# Tuning an antibody Fv against a cold-shock domain

The starting design is an antibody Fv whose heavy chain (HC) lies across a β-sheet rich in exposed aromatic rings, while its light chain (LC) meets a positively charged loop. The target is a cold-shock domain (CSD)-containing protein from the Terrabacteria group.

Target sequence: MAKGNVKWFDQKRGYGFLSQKDGDDVFVYYKSIQKVGFKTLKEGEFVEFEIRARSKGHSEAVNVKIIQR

Starting design: VH: QVQLVQSGGEVKKPGASVKVSCKASGYTFTGSAISWVRQAPGQGLEWMGWIIPLFGVAKYAQKVQGRVSMTIDTHTSTANMELRSLRSDDTAVYYCAKDDNNNISSRDNNGILVWGQGTTVTVSS VL: DVVMTQSPLSLPVTLGQPASISCRSSQSLLDSRGDNDLSWFQQRPGQSPRRLIYKASDRASGVPDRFSGSGSGTDFTLKISRVEAEDVGVYYCMQDYQPPTTFGGGTKVEIK

A model of the two together, with the target as the first chain:
């Protein structure tokens, strides 16, 4: 499990990127957001997620949950 | 230079499927999204959806949701669009188009930059 | 869906004279970063579209400076300062502010 903040999320296109303290930015797709109702994120939200490798040098966030600090 | 080269035109019967390919060159294929846009004869432009090649994630226009599949082959730098259950009103020129973005992690995306030459699909009985 | 309305639908122009094309959106295209998510495309007869303008007013690379875009929010204008024969074609505005991406109905520019 990794933790980080929403760097940006484009709710219109349904994707964005999460920042990590000690890692590269991680792609997030709206279907991976663990949230009841409309699946979106706001810039700066603190999140917990799993990292799945998608291609060499790139990763995707899955099971993304908004958490309290 | 950025170039998108599409497959040749096709004639189909109602109920059939069509697959249009779009081969990209002159840029990092995984750094940009690809849109599909169609234009019926004598009509304007209609967006069908887009796909992010790096992740294979697509979003479809509601009008074609359920009938369209967009896929990626990173080995050949090719985007594919398949439209199923064809109807006569699917007769159109189909375009692939590259977004104005060479780094998919960048927030900057200024919409469609480069278009393919178009693929004519004719659906008739 | 965001409705994009262009006017006029047909625009006959005299060579060397200015031309002006209007595009109106059903809602503001001004995003949270202060950019208007509005582009202009030219489609010459028998060709695919070519981008002229993005962010409402920024000229795309390789586009002659006789093309200019202006406007903000819901009202946008494409101007050609001195029409040349090669400018014949159909011009489209496009919004990329809100899915689905939508286009104006087009403006056909003809000489005379």
């Amino acid at each position: 499990m990794a933790k980080g903040n929403v760097k940006w999320f484009d709710q219109k296109r349904g994707y964005g990127f999460l920042s990590q303290k000690d890692g590269d930015d991680v792609f997030v797709y709206y279907k991976s957001i663990q949230k009841v109702g409309f699946k979106t994120l706001k810039e700066g939200e603190f999140v917990e997620f799993e990292i799945r490798a998608r291609s060499k040098g790139h990763s995707e966030a899955v099971n993304v949950k908004i958490i309290q600090r | 230079q950025v170039q998108l080269v599409q497959s040749g035109g096709e004639v189909k019967k109602p109920g059939a499927s069509v697959k249009v390919s779009c081969k990209a060159s002159g840029y990092t294929f995984t750094g940009s999204a690809i849109s599909w846009v169609r234009q019926a004869p004598g009509q304007g432009l209609e967006w069908m959806g887009w796909i992010i090649p790096l992740f294979g994630v697509a979003k479809y226009a509601q009008k074609v949701q359920g009938r369209v599949s967009m896929t990626i082959d990173t080995h050949t730098s090719t985007a594919n669009m398949e439209l199923r259950s064809l109807r006569s009103d699917d007769t159109a020129v189909y375009y692939c188009a590259k977004d104005d973005n060479n780094n998919i992690s960048s927030r900057d995306n200024n919409g469609i930059l480069v278009w393919g030459q178009g693929t004519t699909v004719t659906v008739s009985s | 869906d965001v409705v994009m309305t262009q006017s006029p639908l047909s625009l006959p122009v005299t060579l060397g004279q200015p031309a002006s094309i209007s595009c109106r959106s059903s809602q503001s295209l001004l995003d949270s970063r202060g950019d208007n998510d509005l582009s202009w495309f030219q489609q010459r007869p028998g060709q695919s579209p070519r981008r002229l303008i993005y962010k409402a007013s920024d000229r795309a690379s390789g586009v002659p400076d006789r093309f200019s875009g202006s406007g903000s929010g819901t009202d946008f204008t494409l101007k050609i300062s001195r029409v040349e024969a090669e400018d014949v074609g159909v011009y489209y505005c496009m919004q990329d502010y809100q899915p689905p991406t939508t286009f104006g109905g087009g403006t056909k520019v003809e000489i005379k």

With each chain numbered sequentially, CDR-H2 covers target R13, Y15, F27, Y29, R54 and H58. CDR-H3 reaches target W8, R13 and F17, and HC R107 forms a salt bridge with target E43. In CDR-L3, LC D96 pairs with target R13 and LC P99 rests against target K12.

All structures here are computed, and every effect reflects a prediction model's interface score rather than a measurement. Each mutant is built from and compared with the incumbent, the best design so far.

## HC L54->V and LC Y97->P

Combining HC L54->V with LC Y97->P leaves predicted affinity about the same. The smaller valine keeps leucine's contact with target H58. Proline sits against target K12 and R13, where tyrosine only grazed K12, but the added contact brings no clear benefit.

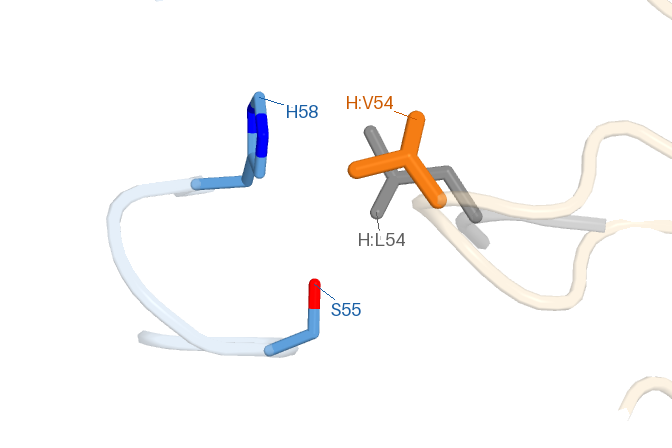
HC L54->V beside target S55 and H58, with the old side chain gray, the new one orange and target residues blue. Only one of the repeated predictions is pictured each time, with dashes for its possible hydrogen bonds; the text goes by what most predictions agree on, which may be fewer bonds.

## HC I104->V, HC S105->D, LC Y97->L and LC Q98->K

The mutant carrying HC I104->V and S105->D with LC Y97->L and Q98->K is predicted to bind more weakly. In the incumbent, HC S105 lies against target F17 and hydrogen-bonds through its backbone to target W8, while the other replaced residues only skim the target. The mutant cannot be placed reliably, so its contacts are unknown.

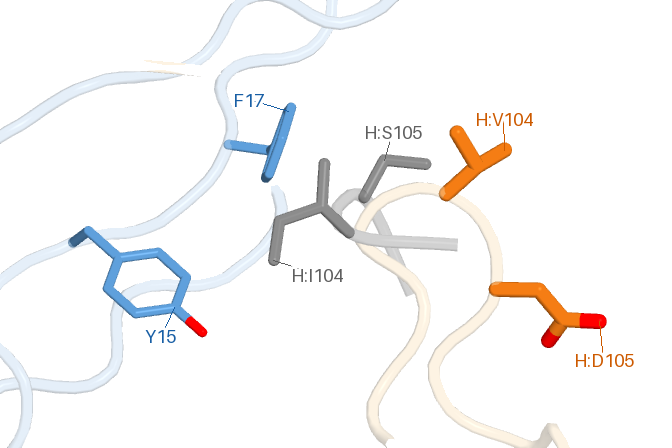
HC I104->V and S105->D overlaid on the incumbent's pose, near target Y15 and F17.

## HC S105->D and LC Y97->L

HC S105->D with just LC Y97->L is also inferior by the score, again without a trustworthy pose. Burying aspartate's charge beside target F17 may be costly, although the LC substitution could share the blame.

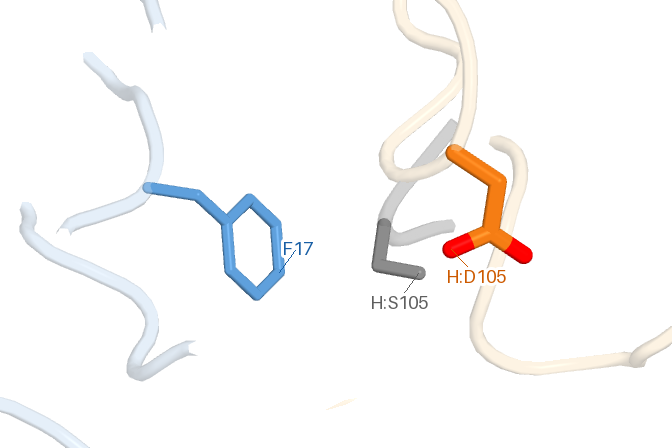
HC S105->D next to target F17.

## HC A33->I and LC Q98->Y

Together, HC A33->I and LC Q98->Y are predicted to boost binding. Alanine had no lasting contact, whereas the longer isoleucine reaches target Y15. LC position 98 goes from brushing target K12 to having no steady partner. Hydrophobic filling at HC position 33 looks the likelier cause, and both substitutions enter the new incumbent.

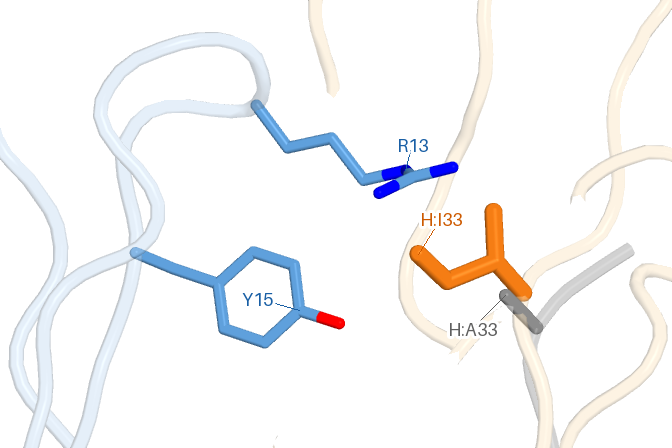
HC A33->I with target R13 and Y15.

## HC I104->K and HC S106->F

Predicted affinity is lower with HC I104->K and S106->F. The incumbent's isoleucine leans on target Y15, and its serine lightly touches target W8. No dependable pose emerges for the mutant, so it is only an inference that added charge or bulk fits poorly among these rings.

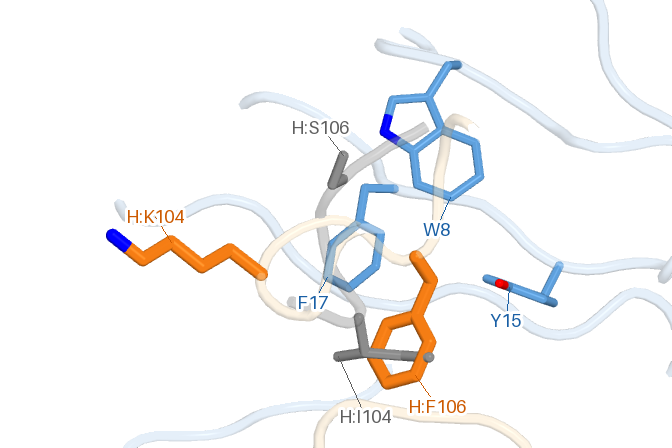
HC I104->K and S106->F overlaid on the incumbent's pose, by target W8, Y15 and F17.

## LC Y97->E

LC Y97->E yields a mutant predicted to bind more tightly. Tyrosine's glancing contact with target K12 becomes a salt bridge, which suggests that the basic loop rewards a complementary charge. The glutamate is carried forward.

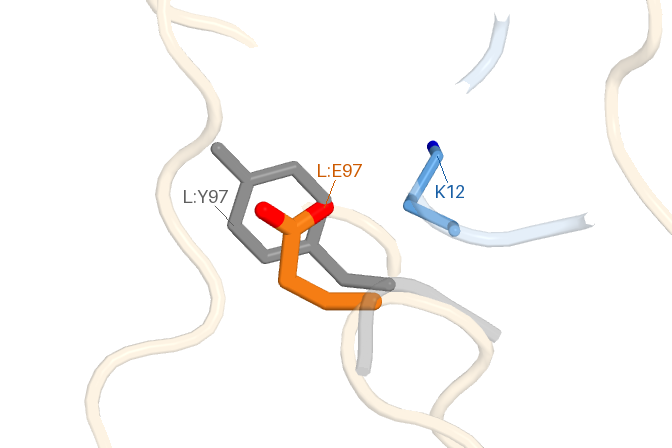
LC Y97->E alongside target K12.

## HC I33->V

HC I33->V is predicted to diminish binding. One carbon smaller, valine scarcely reaches target Y15. HC W50 picks up that ring, but HC F55 loses its contact with target F17 and its backbone hydrogen bond to target R54, and HC R107 parts from target E43. This isolated change supports the idea that isoleucine's reach matters.

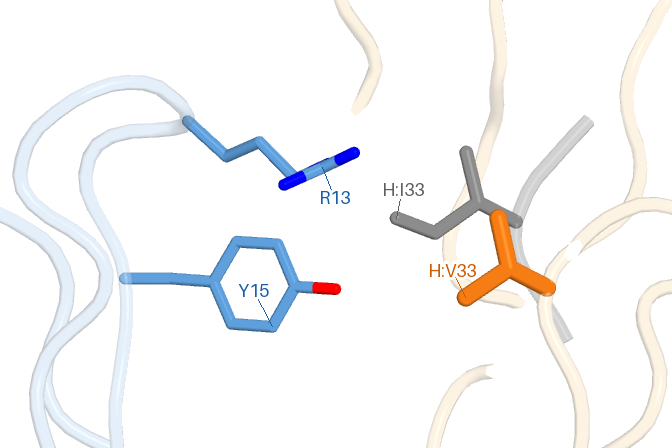
HC I33->V near target R13 and Y15.

## HC T30->S and HC L54->F

Pairing HC T30->S with HC L54->F is inferior by the score. Neither threonine nor serine holds a steady target contact, and phenylalanine meets target H58 as leucine did. The contacts do not explain the decline.

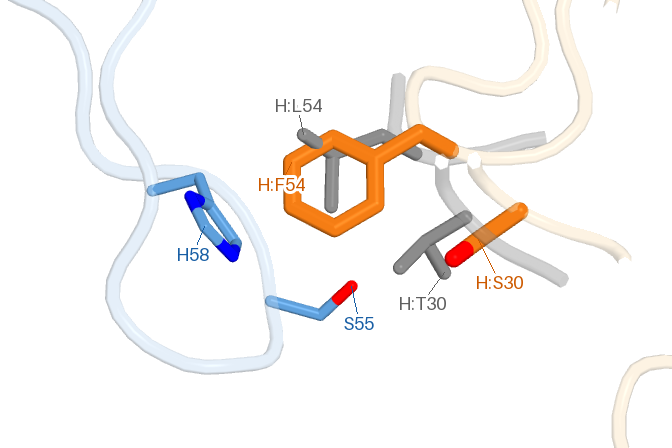
HC T30->S and L54->F, shown with target S55 and H58.

## HC L54->F

With HC L54->F alone, predicted affinity is again lower. Contact with target H58 persists, but HC I52 comes away from target F27. In this version of the loop, the larger ring may disturb its neighbors' fit.

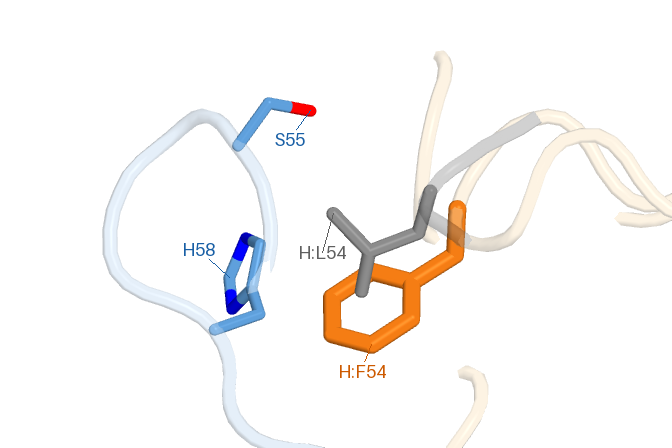
HC L54->F beside target S55 and H58.

## HC K59->R and LC D96->Y

Introducing HC K59->R and LC D96->Y is predicted to diminish binding. Arginine stays peripheral, like the lysine before it, while tyrosine gives up aspartate's salt bridge to target R13 and finds no stable partner. LC Y98 and P99 gain contacts on the basic loop, but CDR-H2 loses contacts with target R13, F17 and Y29. The missing charge pair is a plausible cause, though it is not tested alone.

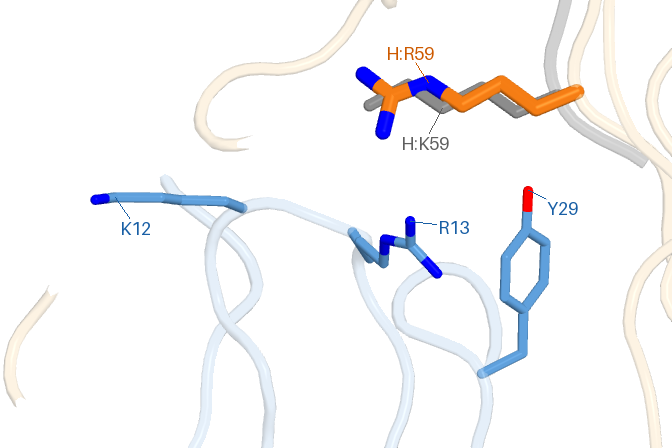
HC K59->R among target K12, R13 and Y29.

## HC W50->V, L54->F, R107->N and N109->R

With HC W50->V, L54->F, R107->N and N109->R, the Fv is predicted to bind far more weakly. HC V50 and F54 retain contact with target R13 and H58, respectively. HC N107 still touches target W8 but loses the salt bridge to target E43.

HC R109 gains contact with target W8, a salt bridge to target D10 and a hydrogen bond to target Y15. However, it also puts positive charge near target R13, where asparagine used to rest. Repulsion, the lost bridge and the removal of tryptophan's broad surface may all contribute.

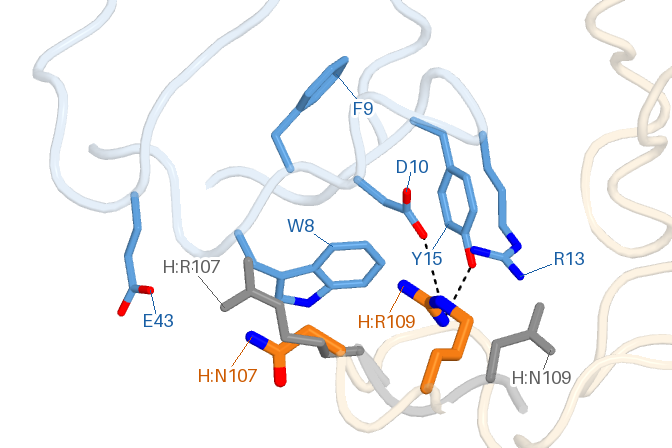
HC R107->N and N109->R amid target W8, D10, R13, Y15 and E43.

## HC L54->F, HC F55->I, HC G56->D and LC T101->I

The combination of HC L54->F, F55->I and G56->D with LC T101->I is superior by the score and becomes the incumbent. HC F54 now spans target F27 as well as H58. HC I55 trades target F17 for Y29, keeping the contacts with F27 and R54, including the backbone hydrogen bond. Neither HC D56 nor LC I101 engages the target steadily.

The surroundings shift too. HC I104 gains target F17 and F27, HC I33 moves from target Y15 to R13, HC I52 leaves target F27, and HC A58 loses its hydrogen bond to target Y29. Since HC L54->F was unfavorable alone, a smaller neighbor may be making room for its ring, but no single substitution can take the credit.

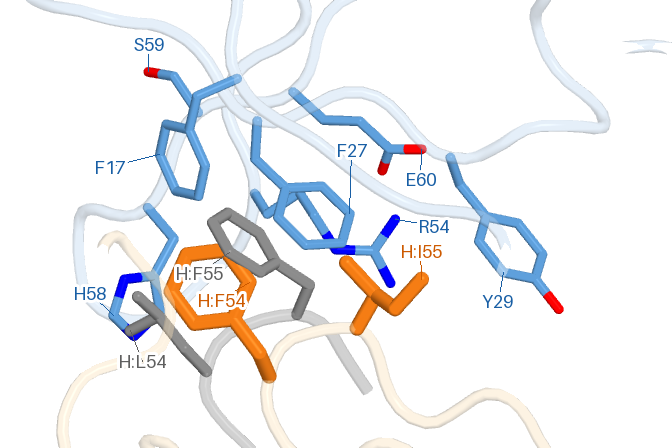
HC L54->F and F55->I with target F17, F27, Y29, R54 and H58.

## HC N103->D and LC D37->Y

HC N103->D plus LC D37->Y is roughly level by the score. HC position 103 has no steady partner either way. At LC position 37, a salt bridge to target K12 gives way to tyrosine packing against that lysine, which may compensate. Elsewhere, HC I33 regains target Y15 and HC N109 drops a hydrogen bond to target R13. The incumbent stays.

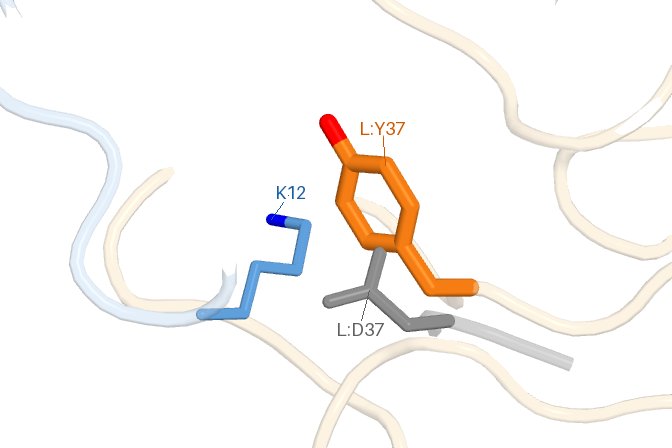
LC D37->Y next to target K12.

## HC T30->S

Predicted affinity hardly moves with HC T30->S. Both side chains merely brush target H58, so threonine's methyl group seems to matter little, even though HC I104 slips off target F27. Threonine is retained.

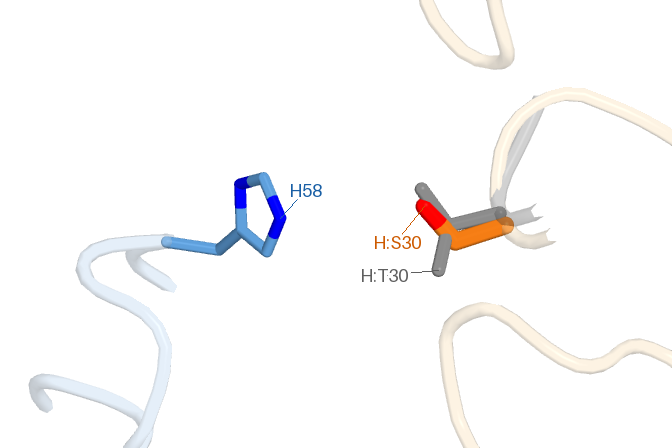
HC T30->S near target H58.

## HC W50->E, HC F54->W, HC I55->W and LC D37->E

Making HC W50->E, F54->W and I55->W along with LC D37->E is predicted to diminish binding sharply. In the incumbent, HC W50 and LC D37 engage the basic loop, while HC F54 and I55 cover target F27, Y29, R54 and H58. The mutant's placement is too uncertain to read. Adjacent tryptophans may crowd the sheet, and glutamate may be a poor replacement for the ring of HC W50.

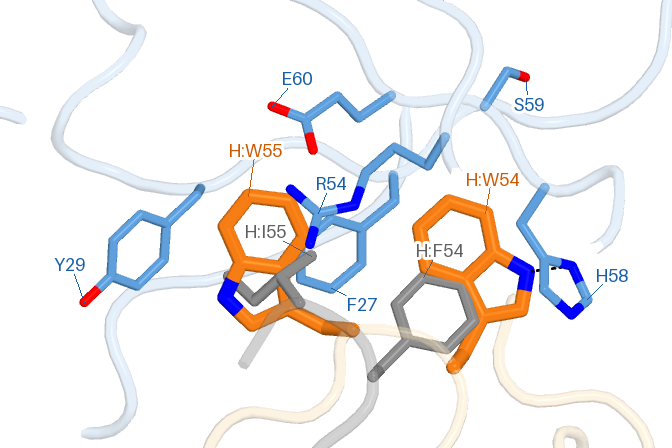
HC F54->W and I55->W, shown with target F27, Y29, R54 and H58.

## LC A60->D

LC A60->D makes no appreciable difference to predicted binding. This CDR-L2 position lacks a steady target contact before and after, which fits the neutral result, although HC I33 picks up target Y15. The substitution is not kept.

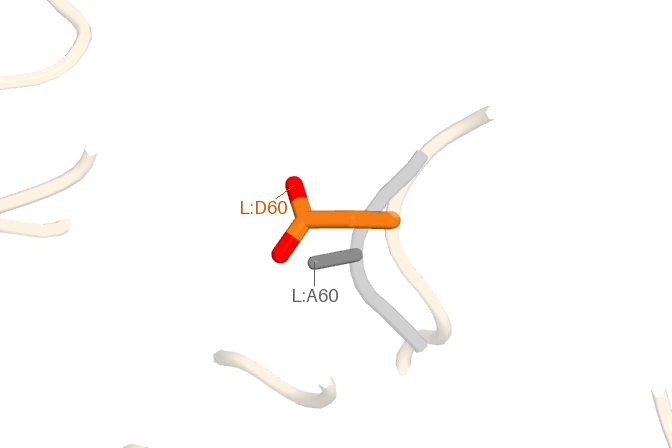
LC A60->D, with no target residue close enough to draw.

## The resulting design

The best design carries HC A33->I, L54->F, F55->I and G56->D, with LC Y97->E, Q98->Y and T101->I. Its predicted affinity is far higher than the starting design's, and its interface is modelled with moderate confidence.

Final design: VH: QVQLVQSGGEVKKPGASVKVSCKASGYTFTGSIISWVRQAPGQGLEWMGWIIPFIDVAKYAQKVQGRVSMTIDTHTSTANMELRSLRSDDTAVYYCAKDDNNNISSRDNNGILVWGQGTTVTVSS VL: DVVMTQSPLSLPVTLGQPASISCRSSQSLLDSRGDNDLSWFQQRPGQSPRRLIYKASDRASGVPDRFSGSGSGTDFTLKISRVEAEDVGVYYCMQDEYPPITFGGGTKVEIK

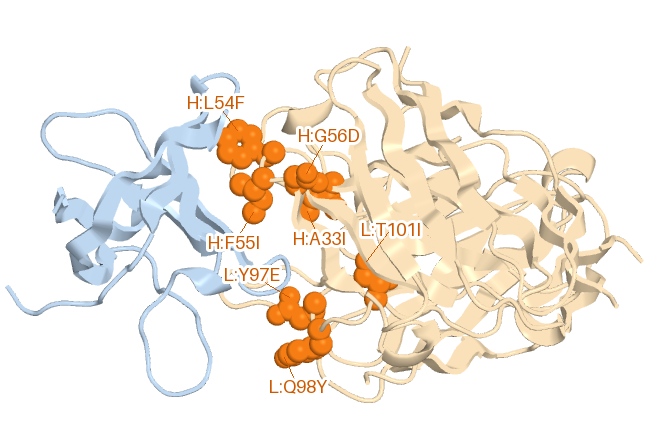
The whole final complex, with the target pale blue, the binder pale orange and side chains that differ from the start as orange spheres.

## What this target wants from a binder

The predictions favor well-fitted hydrophobic side chains over the aromatic sheet. HC I52, F54, I55, V57 and I104 together cover target Y15, F17, F27, Y29 and H58, with HC F54 favored only in the combination that includes HC I55. Isoleucine is preferred to valine at HC position 33, and the small, neutral HC S105 sits by target F17 while its backbone bonds to target W8.

Around that patch, the predictions favor complementary charges: LC E97 for target K12, LC D96 for target R13 and HC R107 for target E43. LC D37 also pairs with target K12, though tyrosine appears tolerable there. The broad HC W50 and neutral HC N109 support the same basic loop.

The changes to avoid are new charges at HC positions 104 and 105, positive charge near target R13, paired tryptophans at HC positions 54 and 55, and loss of HC W50, HC R107 or LC D96. These cautions are tentative, because each comes from mutants with several substitutions.